Review of a minibinder against a gammaproteobacterial beta/gamma crystallin

The starting design was a 66-residue minibinder that sat against a beta/gamma crystallin from Gammaproteobacteria, using its first helix and a loop near each terminus. All structures and outcomes here were computed predictions, untested by experiment.

Target sequence: MMSNLMRSCVAASIVFVAGQANAACKISEHWDFQGQTGVVQDNDYVRFAVQGSPEDRHLPARKNRTFWDPSWRNMISAVELSPNCKAVFFMTPGLGQGHVLVKETTPRLPENINDKTQGMICECTN

Starting binder: PPPRVPPRPGETPAEYILRIFRRIDEKYASKGFSPEQRAKNEAIRARFRAHVAAGKDPKDFDFDAV

Modelled complex:
């Protein structure tokens, strides 16, 4: 008589896909949060350029966790912010532009930001 | 986050940049940009092709140059 207890799962190594409990900034290609989306975590700096390119070299250096994604360059039309988050959008530096701060969920980014972003940082407070 | 459109295995920098350009152009079409905005983007692509044809490194191409 052999017990089937040998089929007991080894202690469950539950690999939770941690839910998105962290504060973040969610970007969208189209107004009203339509189109493809991206999630930029707190403390992430996404540079919308190929690493090492002139566009990348024109962006300011920061100590944030840094990523490169050229596919978002000039493509952001909306941003949804977790509570206590803000988005810093970098504009073309050669035009005397610095950055623009967005402190609220914005379904239609204003003309000075919409489709004109060169990079962004998501910053959230505790 | 990782790039939403990453380079493919074996893809050269020039091939990657051109694929990104096609994606961006398709999105501009879907966003209803004016003919003037589309012409500006086409001019950038023409400058990129000339840059590569001159044997210059694709990563050195300046998208924002006049």
């Amino acid at each position: 008589m052999m017990s089937n207890l040998m089929r007991s799962c080894v202690a469950a190594s539950i690999v939770f896909v941690a839910g998105q409990a962290n504060a973040a900034c969610k970007i969208s290609e189209h107004w009203d949060f339509q189109g493809q989306t991206g999630v930029v975590q707190d403390n992430d700096y996404v540079r919308f350029a190929v690493q090492g390119s002139p566009e990348d070299r024109h962006l300011p250096a920061r100590k944030n966790r840094t990523f490169w994604d050229p596919s978002w360059r000039n493509m952001i039309s909306a941003v949804e912010l977790s509570p206590n988050c803000k988005a810093v959008f970098f504009m073309t530096p050669g035009l005397g532009q610095g950055h623009v701060l967005v402190k609220e969920t914005t379904p239609r980014l204003p003309e000075n930001i919409n489709d004109k972003t060169q990079g962004m940082i998501c910053e959230c407070t505790n | 986050p990782p790039p939403r459109v990453p380079p493919r295995p074996g893809e050269t920098p020039a091939e990657y940049i051109l694929r990104i350009f096609r994606r961006i152009d398709e999105k501009y079409a879907s966003k209803g940009f004016s003919p003037e905005q589309r012409a500006k983007n086409e001019a950038i692509r023409a400058r990129f092709r000339a840059h590569v044809a001159a044997g210059k490194d694709p990563k050195d191409f300046d998208f924002d140059a006049v």

The binder's N-terminal loop rested Pro1 on target Val40, Val46 and Phe67 and paired Arg4 with target Glu29. The first helix crossed target Pro70, Ser71 and Met75, while Asp64 in the C-terminal loop formed a salt bridge with target Arg73. Throughout, residues belong to the binder unless marked as the target's.

Design 1. In the p.Pro1Phe, p.Phe61Leu and p.Phe63Tyr variant, the binder's predicted hold on the target was weaker. Pro1 had occupied a largely nonpolar patch, Phe63 had lain against target Glu55, and Phe61 had been peripheral. The variant could not be placed reliably, leaving the cause open.

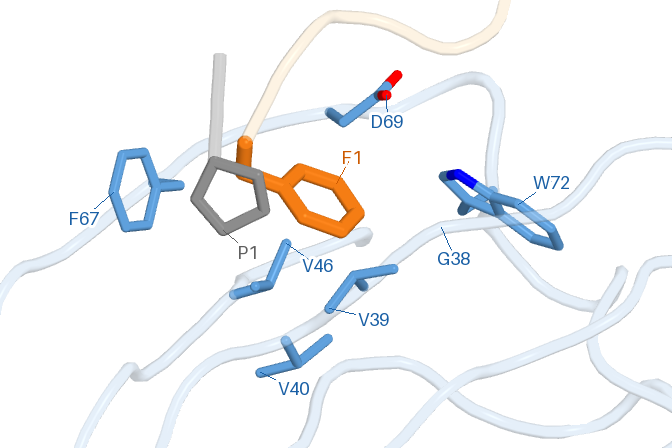
The p.Pro1Phe site, with the old side chain gray, the new one orange, and target residues including Val40, Val46 and Phe67 blue. The close-ups each come from a single predicted structure, whose polar contacts are dashed; some don't hold up in repeat predictions, and the text doesn't count them.

Design 2. Checked in silico, p.Val5Tyr, p.Lys27Arg and p.Ser30Thr looked like a downgrade from the start. Val5 had touched target Ser71, Lys27 had leaned on target Glu29 and Met75, and Ser30 had grazed target His30. No dependable pose emerged, and the old contacts did not explain the loss.

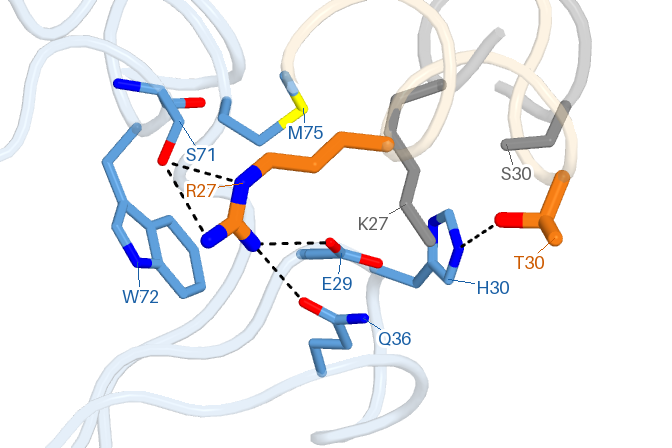
Mutations p.Lys27Arg and p.Ser30Thr beside target Glu29, His30 and Met75.

Design 3. When p.Gln37Glu and p.Lys59Arg went into the binder, predicted affinity fell sharply. Gln37 had made no lasting contact, whereas Lys59 had rested on target Val50. Arginine's broader tip may have fitted poorly there, but the variant's placement was too uncertain to tell.

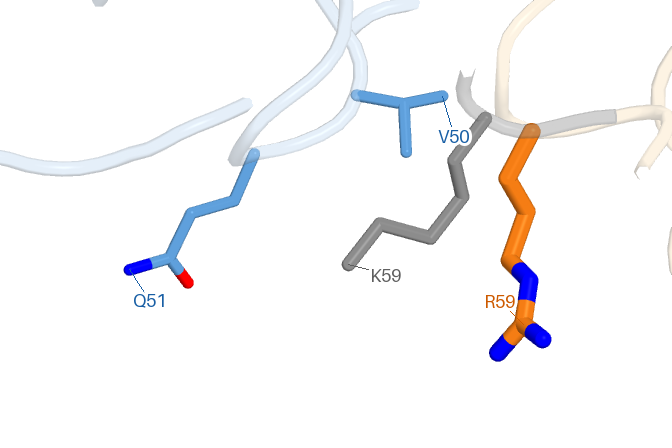
Mutation p.Lys59Arg near target Val50 and Gln51.

Design 4. The mutations were p.Val5Tyr, p.Lys27Arg and p.Lys31Arg; the modelled hold was tighter, making this the running best. Tyr5 added a hydrogen bond to target Gln36, and Arg27 a salt bridge to target Glu29, while Arg23 lost both partners. Arg31 kept lysine's salt bridge to target Asp115 and added hydrogen bonds to target His30 and the backbone of target Glu29 and Met75. Design 2 had shared the first two mutations, suggesting that arginine's extra donors at position 31 helped, although residue 30 also differed.

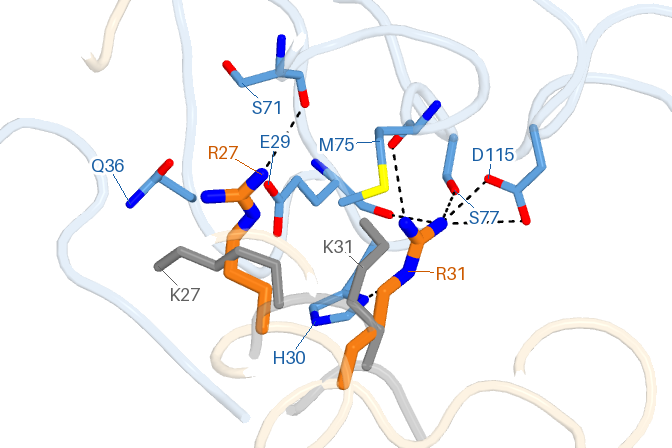
Mutations p.Lys31Arg and p.Lys27Arg with target Glu29, His30 and Asp115, the old binder overlaid on the new pose.

Design 5. Built from the new running best, the p.Arg31Leu, p.Phe63Lys and p.Asp64Arg variant was predicted to be much the weaker binder. It found no convincing pose. Leucine could not reproduce Arg31's polar network, and Arg64 would have faced the like charge of target Arg73; either could have contributed.

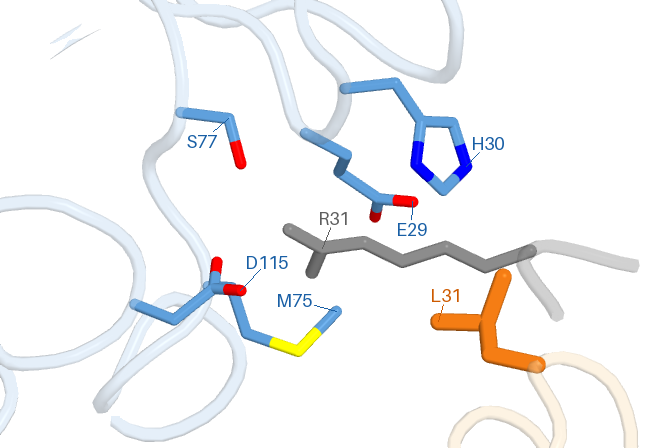
Mutation p.Arg31Leu among target His30, Ser77 and Asp115.

Design 6. In the p.Tyr5Ile, p.Ile17Thr and p.Arg27Asp variant, the computed hold was far weaker. Its position was unresolved, but Asp27 plausibly repelled target Glu29, arginine's former partner. The mutations also removed Tyr5's hydroxyl and shortened the side chain that had met target Val50.

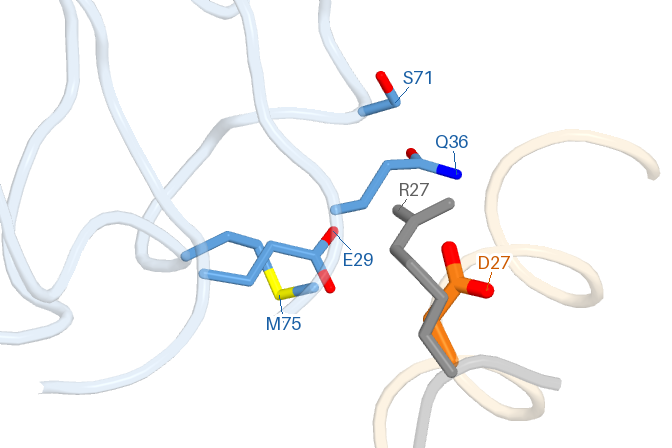
Mutation p.Arg27Asp, overlaid on the earlier pose, with target Glu29, Ser71 and Met75.

Design 7. In silico, p.Pro1Ile, p.Lys59Asn and p.Phe63Glu looked like a major downgrade. All three original residues had lain against the target, and no trustworthy arrangement replaced theirs. Placing an acid beside target Glu55 was one possible cause.

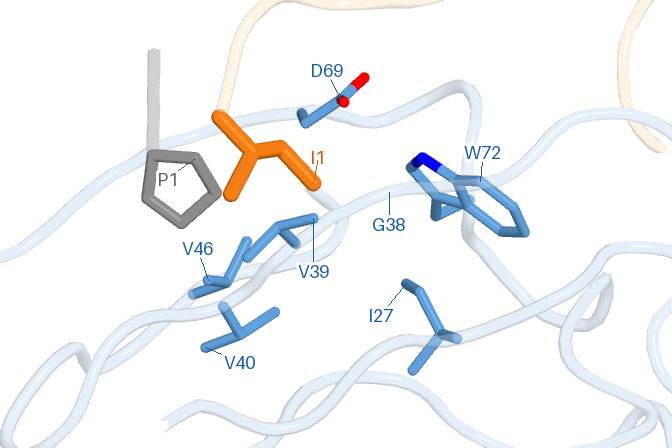
Mutation p.Pro1Ile beside target Val39, Val40 and Val46.

Design 8. With p.Pro3His and p.Arg31Tyr in the binder, expected affinity dropped steeply. Pro3 had rested on target Asp69, and Arg31 had paired with target Asp115. The new contacts were uncertain, but tyrosine lacked the positive charge that probably suited this acidic site.

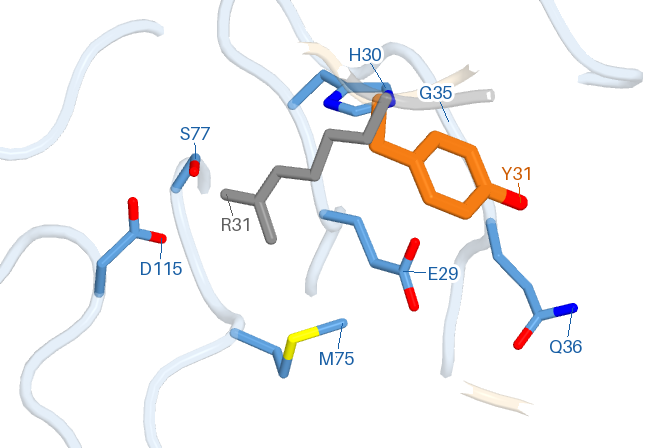
Mutation p.Arg31Tyr, superposed on the earlier pose, with target Glu29, His30 and Asp115.

Design 9. The mutations were p.Pro3Arg, p.Tyr16Phe and p.Asp64Ala; the predicted hold was far looser. No clear binding mode appeared. Alanine could not keep the salt bridge to target Arg73, though disturbed packing at target Asp69 and Pro70 may also have mattered.

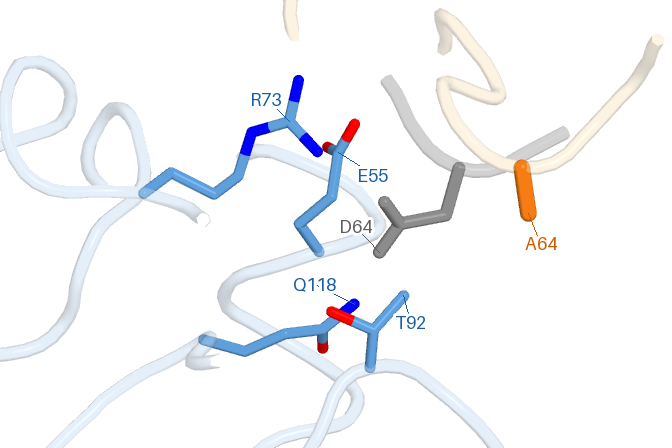
Mutation p.Asp64Ala, laid onto the earlier pose, near target Glu55, Arg73 and Gln118.

Design 10. The p.Arg4Leu, p.Lys59Glu and p.Phe63Leu variant was modelled as a much weaker binder than the running best. Arg4 had engaged target Glu29, Gln36, Ser71 and Trp72. Leucine offered neither its charge nor its side-chain hydrogen bonds, a likely cost, although the complex was too poorly defined to confirm this.

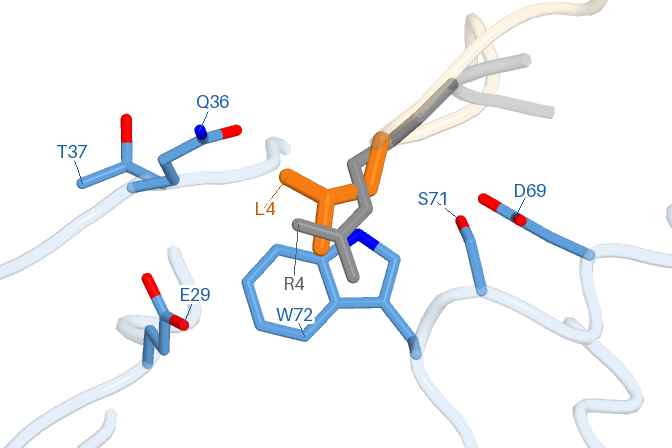
Mutation p.Arg4Leu among target Glu29, Gln36, Ser71 and Trp72.

Design 11. In the p.Ile24Thr and p.Phe63Pro variant, the predicted hold was far stronger, and it became the running best. Phe63 had contacted target Glu55 and Arg73; Pro63 sat against target Val50 and Arg73. Tyr16 gained packing with target Trp68, and Phe21 with target Val50, although Arg31 lost some hydrogen bonds. Proline may have stiffened the loop in a shape favoring nonpolar contact. Thr24 only brushed target Met75, but its contribution could not be separated.

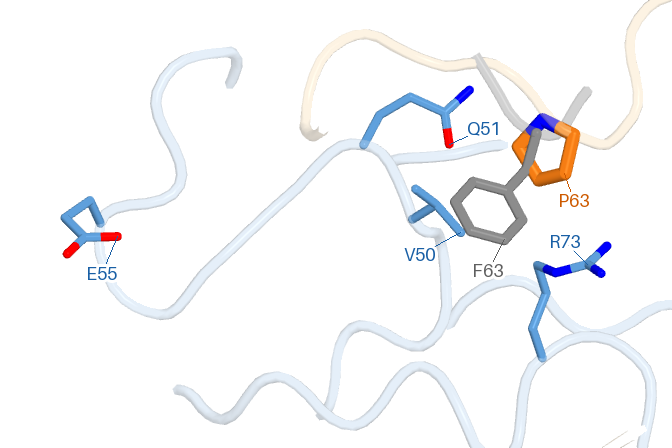
Mutation p.Phe63Pro with target Val50, Glu55 and Arg73.

Design 12. Checked computationally against that design, p.Lys59Arg and p.Pro63Gly looked like a severe downgrade. Lys59 had by then reached target Ser53 and Trp68 and paired with target Glu55. The variant lacked a credible pose; arginine may have upset that fit, or glycine may have loosened the loop while removing proline's packing.

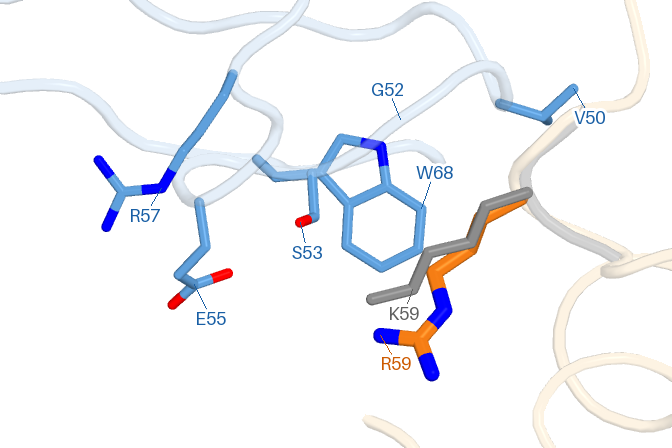
Mutation p.Lys59Arg beside target Ser53, Glu55 and Trp68.

Design 13. When p.Arg4Pro, p.Ile44Arg and p.Lys59Ser were introduced, computed affinity fell heavily. Placement became unreliable. Proline removed both Arg4's charged side chain and its backbone NH, the probable donor to target Asp69. Serine lacked Lys59's reach, while Ile44 had scarcely met the target.

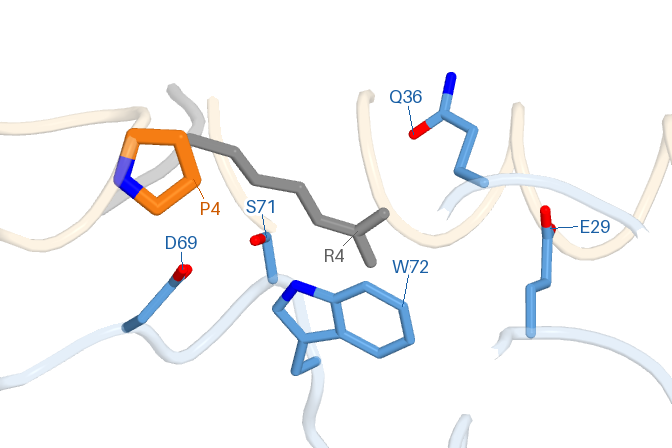
Mutation p.Arg4Pro with target Glu29, Asp69 and Ser71.

Design 14. The mutations were p.Pro3Phe and p.Tyr16Phe; the modelled hold was much looser. Pro3 had lain on target Asp69, and Tyr16 on target Trp68 and Pro70. With no settled pose, lost loop rigidity, added bulk and the missing hydroxyl all remained possible explanations.

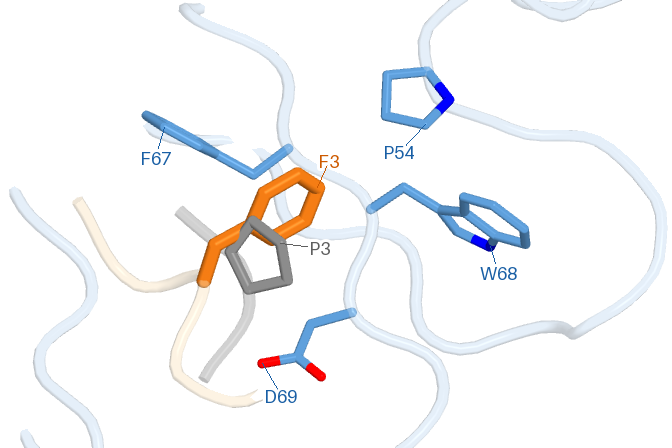
Mutation p.Pro3Phe near target Phe67, Trp68 and Asp69.

Design 15. Built from the running best, the p.Arg4Pro and p.Lys59Arg variant was predicted to bind far more weakly. Like design 13, it could not be positioned with confidence. Ile44 was intact this time, so changing positions 4 and 59 together sufficed, probably by disrupting their polar contacts.

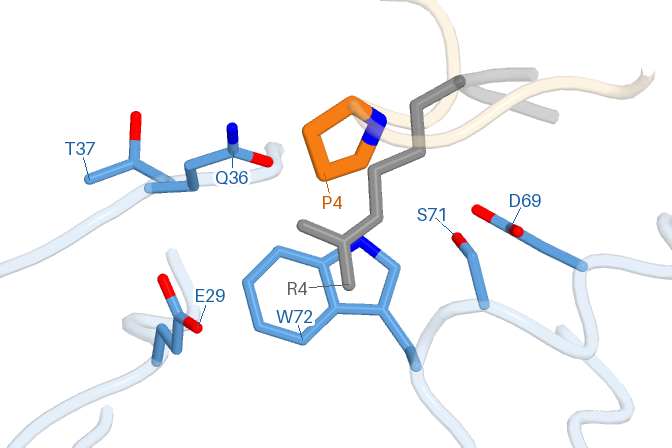
Mutation p.Arg4Pro beside target Glu29, Gln36 and Trp72.

Design 16. Checked in silico, p.Arg23His and p.Ser30Thr looked like an upgrade and were carried forward. Thr30 hydrogen-bonded to target His30, where serine had made no stable contact; neither residue at position 23 engaged the target steadily. Thr24 settled onto target Met75, while Arg27 lost a hydrogen bond to target Gln36. Threonine's methyl may have oriented its hydroxyl, but its presence in design 2 suggested that any benefit depended on context.

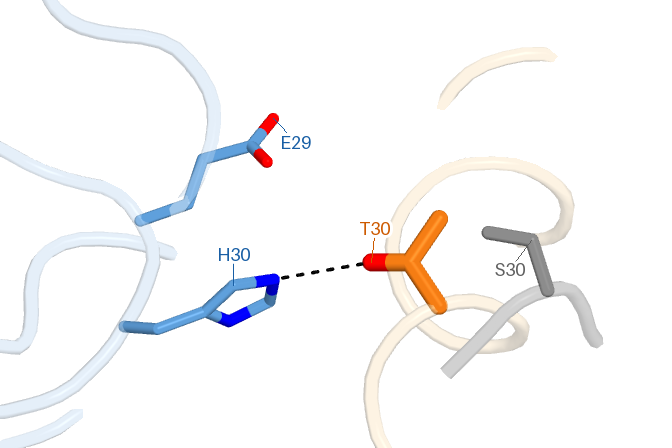
Mutation p.Ser30Thr with target Glu29 and His30.

Design 17. Once p.Asp62Val and p.Asp64Asn were added, predicted affinity fell far below the new running best. Asp62 had hydrogen-bonded to target Gln51, and Asp64 had engaged target Arg73, Asn74 and Gln118. No firm pose resulted, perhaps because valine's side chain could not hydrogen-bond and asparagine could not form a salt bridge.

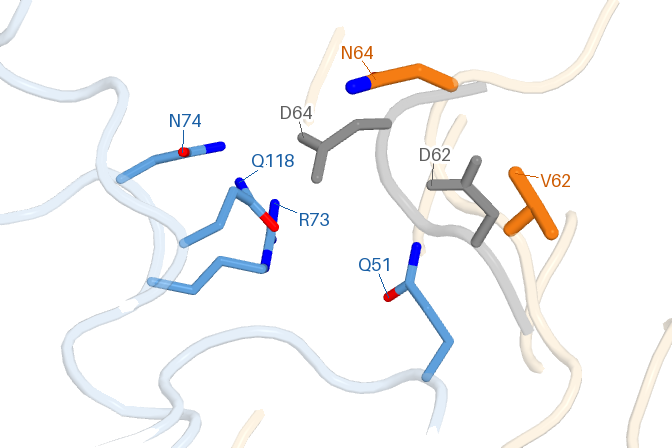
Mutations p.Asp64Asn and p.Asp62Val, overlaid on the earlier pose, with target Gln51, Arg73, Asn74 and Gln118.

Design 18. The mutations were p.Pro2Ala and p.Asp64Met; the computed hold was far looser. Position 2 stayed marginal, while Met64 traded aspartate's salt bridge and hydrogen bonds for packing against target Pro93. Arg31 also shifted from target His30 toward target Met75. The new packing apparently could not repay the lost polar contacts.

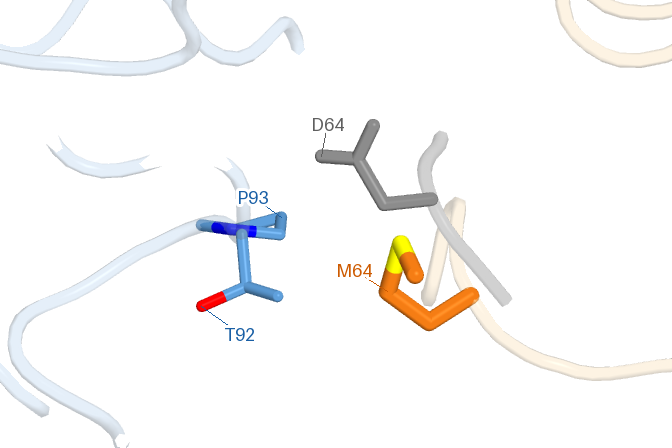
Mutation p.Asp64Met near target Thr92 and Pro93, the old binder overlaid on the new pose.

The overall best was design 16, predicted to bind far better than the start, with a confidently modelled interface. It carried p.Val5Tyr, p.Arg23His, p.Ile24Thr, p.Lys27Arg, p.Ser30Thr, p.Lys31Arg and p.Phe63Pro.

Final binder: PPPRYPPRPGETPAEYILRIFRHTDERYATRGFSPEQRAKNEAIRARFRAHVAAGKDPKDFDPDAV

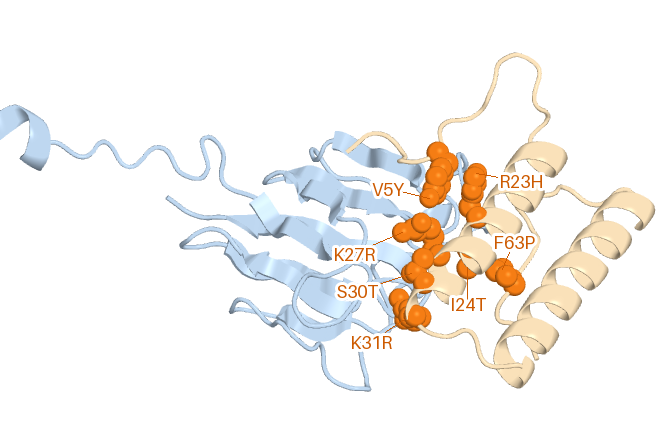
The final complex, with the target pale blue, the binder pale orange, and side chains that differ from the start as orange spheres.

The predictions favored complementary charges: Arg4 and Arg27 at target Glu29, Arg31 at target Asp115, and Asp64 at target Arg73. Short polar side chains supplied further hydrogen bonds, Thr30 to target His30 and Asp62 to target Gln51. The favored packing put Pro1 on the target's valine-rich patch, Pro3 on target Asp69, Ile20 on target Pro70, Tyr16 and Lys59 on target Trp68, and nonpolar Ile17, Phe21 and Pro63 around target Val50.

The predictions disfavored designs that removed or reversed charge at positions 4, 27, 31 or 64, replaced the interface prolines, or exchanged Lys59, even for arginine. Because every design combined mutations, these preferences were inferences about individual positions, best supported for the combinations actually modelled.